Designing an antibody Fv against a YCII-related domain-containing protein

The target is a YCII-related domain-containing protein from Legionellales.

Target sequence: MFIVQLTYLVPINEVNKYLQAHREFLDYHYKQGLLVASGPMKPPTGGIIIAATNDRAHLESVFKQDPYYLAEIAEYQFIEFTPVKHRNELKELIQKTEGKLC

Starting Fv, with heavy and light chains each numbered sequentially: VH: EVQLVQSGAEVKKPGESLKISCKGSGYTFTDYWLGWVRQMPGKGLEWMGDISPRSGRTYYSEKFKVQVTISADKSISTAYLQWSSLKASDTAMYYCARLNMRYYDSLDYWGQGTLVTVSS VL: DIVMTQTPLSLSVTPGQPASISCRSSQSLYVEEFGTFLHWYLQKPGQSPQLLIYEVSNRFEGVPDRFSGSGSGTDFTLKISRVEAEDVGVYYCMQSLQITLTFGQGTKVEIK

All structures and binding outcomes here are computed, not measured.

Mutant 1. Light Ile99 rests against target Glu14 and Lys17. Is light p.Ile99Lys bad news for binding?

Prediction: No, modelled binding rises, and this mutant becomes the parent. The lysine only grazes target Asn13, Glu14 and Lys17, so contacts do not explain the gain. This charged patch may prefer a polar neighbour.

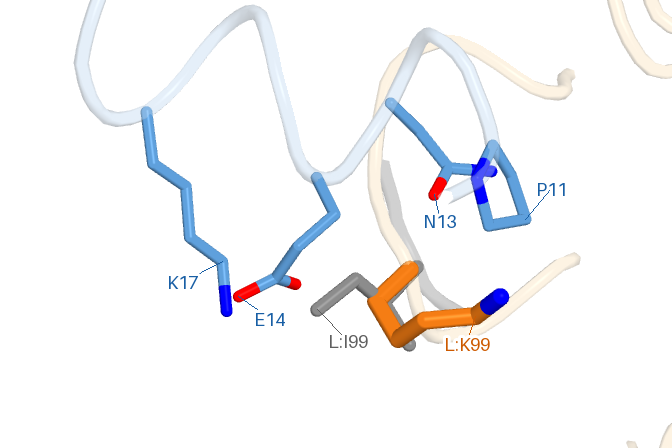
Light p.Ile99Lys near target Glu14 and Lys17, with the old side chain gray, the new one orange and target residues blue. Only one of the repeated predictions is pictured each time, with dashes for its possible hydrogen bonds; the description keeps to bonds found in a majority of the models.

Mutant 2. Heavy Trp33 and Arg57 touch target Val10 and hydrogen-bond to the target backbone at Leu9 and Glu72, respectively; heavy Arg102 meets target Pro43. Are heavy p.Trp33Glu, p.Arg57Trp and p.Arg102Tyr together expected to increase affinity?

Prediction: No, a decrease is expected, and the parent stays. Heavy Glu33 keeps only target Pro11, heavy Trp57 makes no lasting contact, and heavy Tyr102 touches target Pro43 and Thr45. Both backbone bonds vanish, and a charge beside nonpolar residues may be costly, but no single mutation can be blamed.

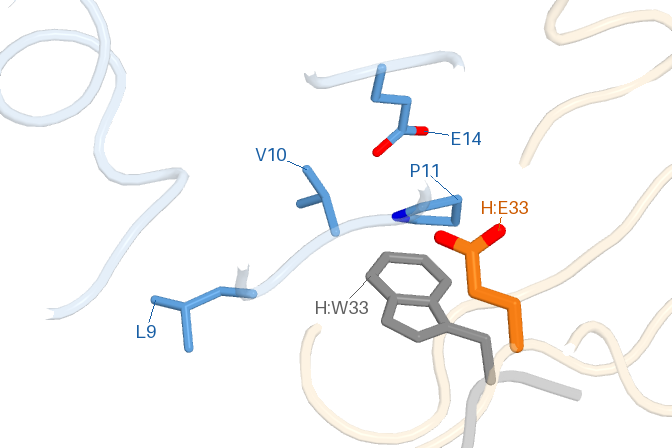
Heavy p.Trp33Glu near target Leu9, Val10 and Pro11.

Mutant 3. Light Val31 brushes target Asn16 and Leu19, while light Phe34 lies against target Tyr8, Ile12, Leu19, Pro40 and Pro44. Does combining light p.Val31Asn and p.Phe34Trp gain or lose affinity?

Prediction: The mutant gains predicted affinity and becomes the parent. The asparagine hydrogen-bonds to target Asn16. The tryptophan hydrogen-bonds to target Tyr8 and reaches target Val15 and Asn16, leaving Pro40. Either may help, since both add hydrogen bonding to a partly polar surface.

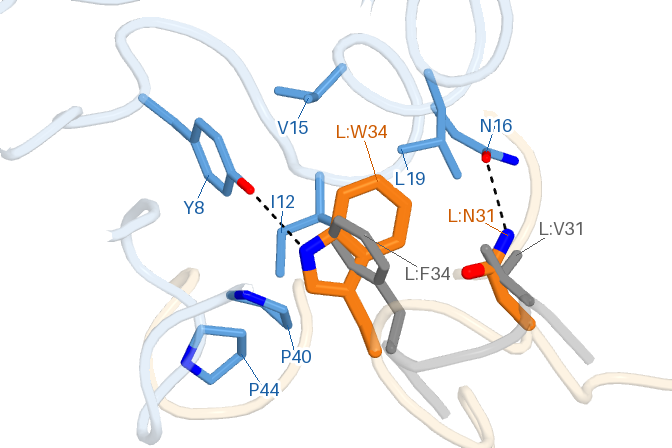
Light p.Val31Asn and p.Phe34Trp near target Tyr8, Val15, Asn16 and Leu19.

Mutant 4. Heavy Asp105 touches target Pro11 and Ile12, and hydrogen-bonds to the target's Ile12 and Asn13 backbone and Asn13 side chain. What does heavy p.Asp105Ser do to affinity?

Prediction: It lowers computed affinity sharply, so the parent stays. Serine only skims those residues. Aspartate probably caps the start of the target helix, where exposed backbone NH groups welcome a negative charge that the shorter, neutral serine lacks.

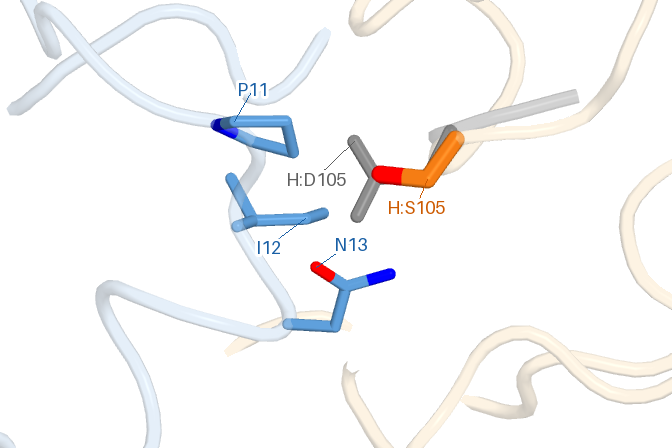
Heavy p.Asp105Ser near target Pro11, Ile12 and Asn13.

Mutant 5. Light Glu32 forms a salt bridge with target Arg23, and light Trp34 spans target Tyr8, Pro44 and the helix from Ile12 to Leu19. Do light p.Glu32Asp and p.Trp34Met compromise binding?

Prediction: Yes, modelled binding is compromised, and the pair is dropped. Aspartate keeps the salt bridge, but methionine touches only target Tyr8 and Pro44. Losing the ring's helix contacts and hydrogen bond is the likelier cause.

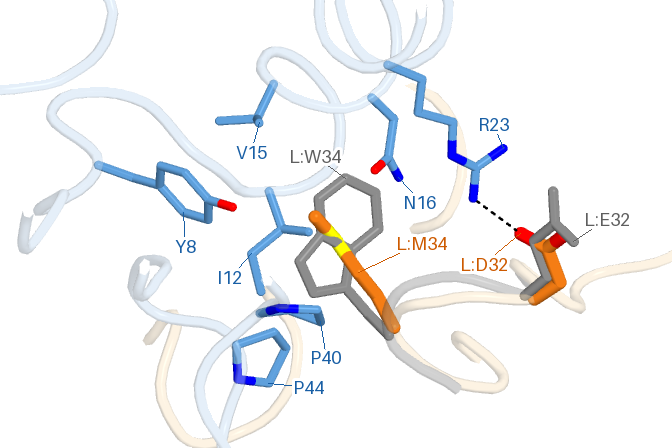
Light p.Glu32Asp and p.Trp34Met near target Tyr8, Arg23 and Pro44.

Mutant 6. Heavy Asp105 bonds to target Ile12 and Asn13, while light Leu101 scarcely reaches target Asn13. What would you expect from heavy p.Asp105Pro with light p.Leu101Tyr?

Prediction: Much weaker binding is expected, and the parent stays. Tyrosine hydrogen-bonds to target Asn13, while proline sits against target Pro11, Ile12 and Asn13 without bonding to them. Heavy Arg57 also loses its contacts. The missing helix cap probably outweighs the new bond.

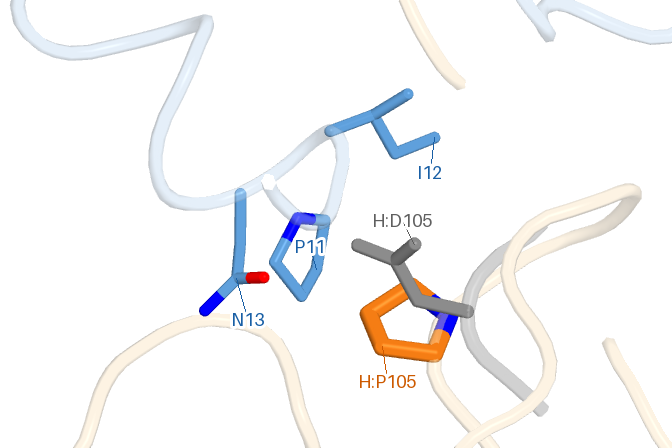
Heavy p.Asp105Pro near target Pro11, Ile12 and Asn13.

Mutant 7. Heavy Tyr104 leans on target Pro44. Is heavy p.Tyr104Gln bad news for binding?

Prediction: Yes, predicted binding suffers, so tyrosine stays. Glutamine only brushes target Ile12 and Pro44, and heavy Arg102 loses target Thr45. Aromatic rings stack well on proline, which a flexible amide probably cannot match.

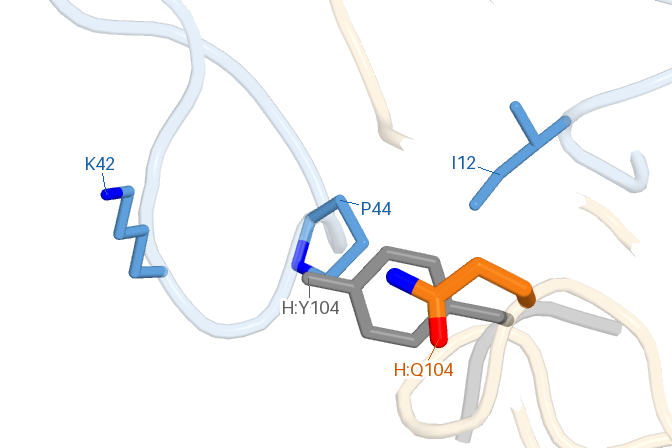
Heavy p.Tyr104Gln near target Ile12, Lys42 and Pro44.

Mutant 8. Heavy Arg102 touches target Pro43 and Thr45. Is heavy p.Arg102Ala expected to increase affinity?

Prediction: No, little change is expected, and the parent stays. Alanine still touches target Pro43, suggesting that arginine's length and charge add little.

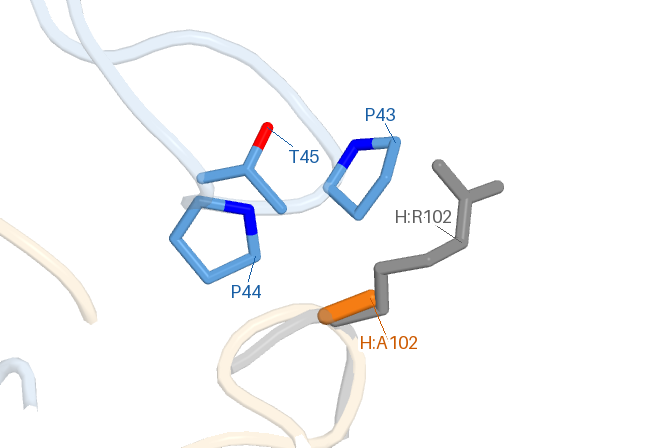
Heavy p.Arg102Ala near target Pro43, Pro44 and Thr45.

Mutant 9. Heavy Met101 contacts target Tyr8, Pro11 and Ile12; heavy Arg102 meets target Pro43 and Thr45; light Glu32 pairs with target Arg23. Does combining heavy p.Met101Ile, heavy p.Arg102Ala and light p.Glu32Asp gain or lose affinity?

Prediction: The mutant gains computed affinity and becomes the parent. Isoleucine trades target Tyr8 for Thr45, alanine keeps target Pro43, and aspartate keeps the salt bridge. Light Trp34 loses target Pro44. Alanine alone is neutral, so the less flexible isoleucine or aspartate may be responsible, though the contacts do not settle this.

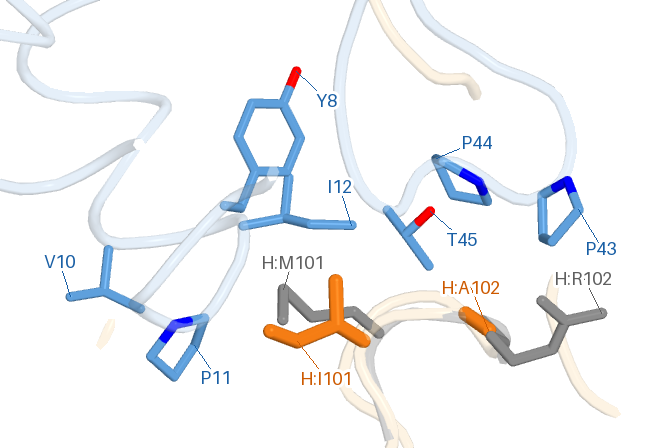
Heavy p.Met101Ile and p.Arg102Ala near target Pro11, Ile12, Pro43 and Thr45.

Mutant 10. Heavy Ser55 has no stable target contact, and light Leu97 grazes target Asn13 and Asn16. What do heavy p.Ser55Asn and light p.Leu97Ile do to affinity?

Prediction: Nothing meaningful; predicted affinity holds steady, and neither is kept. Each new residue engages the target as little as the old one, which probably explains the tolerance.

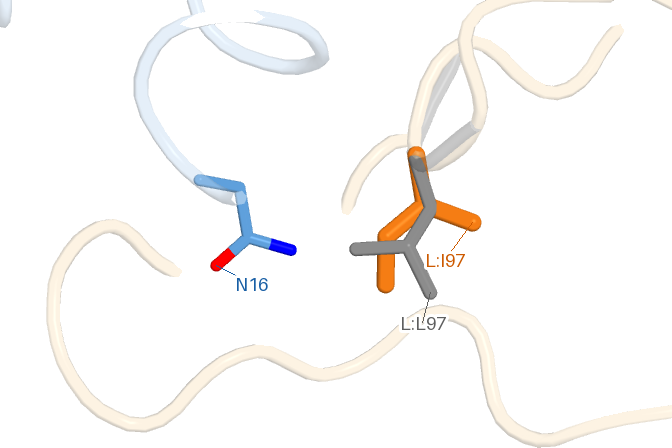
Light p.Leu97Ile near target Asn16.

Mutant 11. Heavy Trp33 covers target Val10 and Pro11 and, like heavy Arg57, bonds to the target backbone; heavy Tyr59 touches target Glu14. Do heavy p.Trp33Leu, p.Arg57Lys and p.Tyr59His compromise binding?

Prediction: No, modelled binding is about the same, and the parent stays. Leucine keeps target Pro11, lysine finds no lasting partner, histidine skims target Glu14, and heavy Ile101 picks up target Val10. Both backbone bonds therefore seem dispensable here, perhaps because nonpolar cover remains.

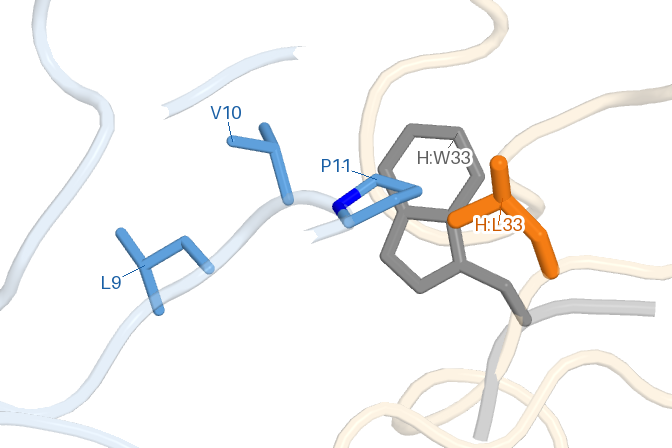
Heavy p.Trp33Leu near target Leu9, Val10 and Pro11.

Mutant 12. Heavy Tyr104 rests on target Pro44, and light Lys99 sits near the like-charged target Lys17. What would you expect from heavy p.Tyr104Ser with light p.Lys99Val?

Prediction: Weaker binding is expected, and both are dropped. Serine hardly reaches target Ile12 and Pro44, while valine touches target Glu14 and removes the like-charge pairing. The lost ring probably hurts, and returning to a nonpolar residue at light 99 may too.

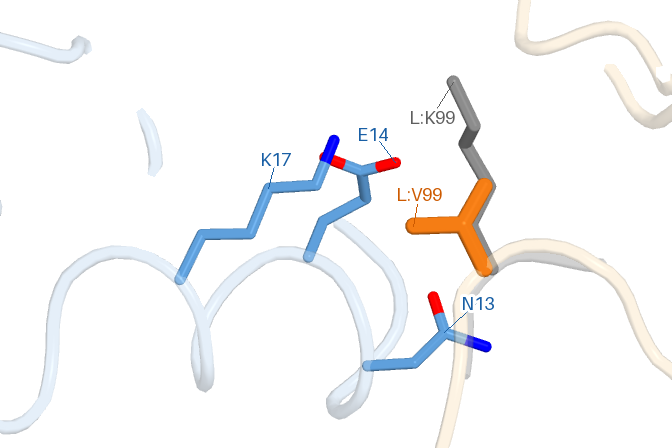
Light p.Lys99Val near target Asn13, Glu14 and Lys17.

Mutant 13. Light Trp34 bonds to target Tyr8 and lines the target helix, while the backbone of light Gln98 bonds to target Asn13. Are light p.Trp34Ile and p.Gln98His bad news for binding?

Prediction: Yes, computed binding suffers, and the parent stays. Isoleucine touches only target Pro40 and Pro44. Histidine merely brushes target Asn13, which also loses its bond to light Ser96. Either the lost ring or the loosened bonding could account for the drop.

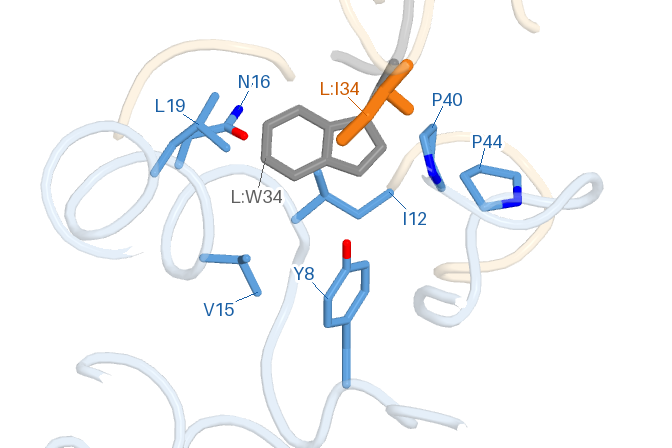
Light p.Trp34Ile near target Tyr8, Ile12, Pro40 and Pro44.

Mutant 14. Heavy Asp105 hydrogen-bonds to target Ile12 and Asn13. Is heavy p.Asp105Trp expected to increase affinity?

Prediction: No, a large decrease is expected, so aspartate stays. Tryptophan touches only target Pro11, which heavy Leu99 and Ile101 now lose, and light Ser96 releases target Asn13. The bulky ring probably removes the cap and crowds its neighbours.

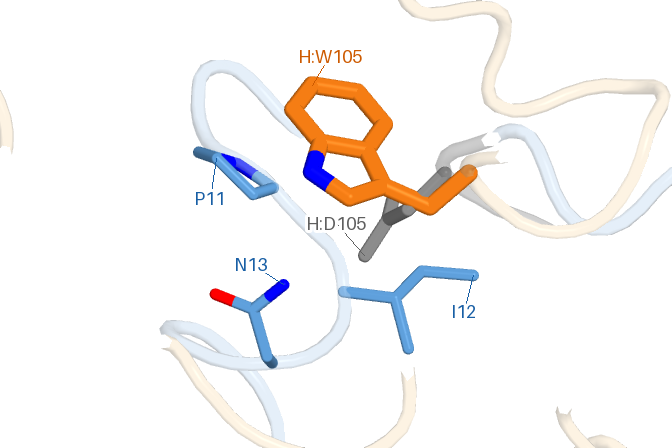
Heavy p.Asp105Trp near target Pro11, Ile12 and Asn13.

Mutant 15. Heavy Ile101 contacts target Pro11, Ile12 and Thr45. Does the heavy p.Ile101Leu mutant gain or lose affinity?

Prediction: Neither; predicted affinity is conserved, and the parent stays. Leucine keeps target Pro11 and Ile12 and swaps Thr45 for Tyr8, apparently an even trade between similar nonpolar side chains.

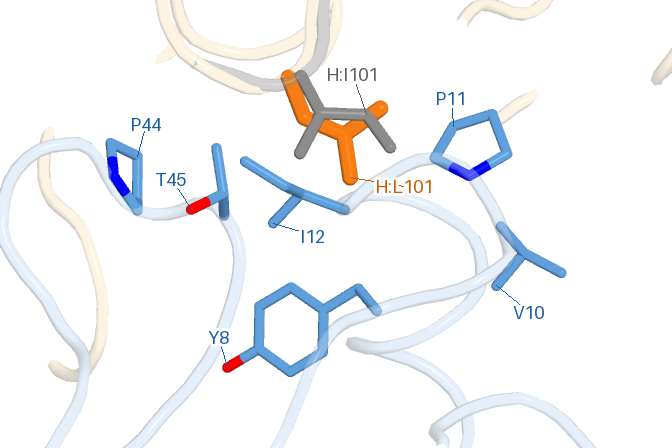
Heavy p.Ile101Leu near target Tyr8, Pro11, Ile12 and Thr45.

The best design overall is mutant 9, predicted to bind far better than the start, with a confidently modelled interface. It carries heavy p.Met101Ile and p.Arg102Ala, and light p.Val31Asn, p.Glu32Asp, p.Phe34Trp and p.Ile99Lys.

Final sequence: VH: EVQLVQSGAEVKKPGESLKISCKGSGYTFTDYWLGWVRQMPGKGLEWMGDISPRSGRTYYSEKFKVQVTISADKSISTAYLQWSSLKASDTAMYYCARLNIAYYDSLDYWGQGTLVTVSS VL: DIVMTQTPLSLSVTPGQPASISCRSSQSLYNDEWGTFLHWYLQKPGQSPQLLIYEVSNRFEGVPDRFSGSGSGTDFTLKISRVEAEDVGVYYCMQSLQKTLTFGQGTKVEIK

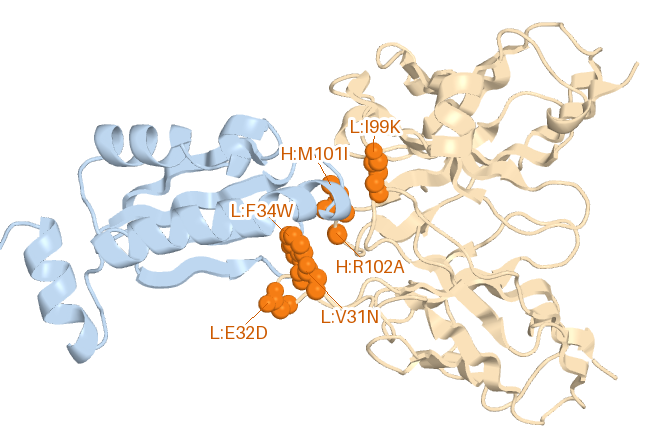
The final complex, with the target pale blue, the binder pale orange and side chains that differ from the start as orange spheres.

Above all, the predictions favor aspartate at heavy 105, bonding to the start of the target helix at Ile12 and Asn13. They also favor two aromatic rings: heavy Tyr104 on target Pro44, and light Trp34 against target Tyr8 and the helix, accompanied by light Asn31 bonding to target Asn16. The preferred designs have a branched nonpolar residue at heavy 101 over target Pro11 and Ile12, acidic residues at light 32 and 33 facing target Arg23, and lysine rather than isoleucine at light 99.

Heavy 102 can shrink to alanine, while heavy 33, 55, 57 and 59 and light 97 appear to tolerate replacements of similar character. The predictions argue against replacing heavy Asp105, putting a polar non-aromatic residue at heavy 104 or giving up the ring at light 34, and, less certainly, against a negative charge at heavy 33.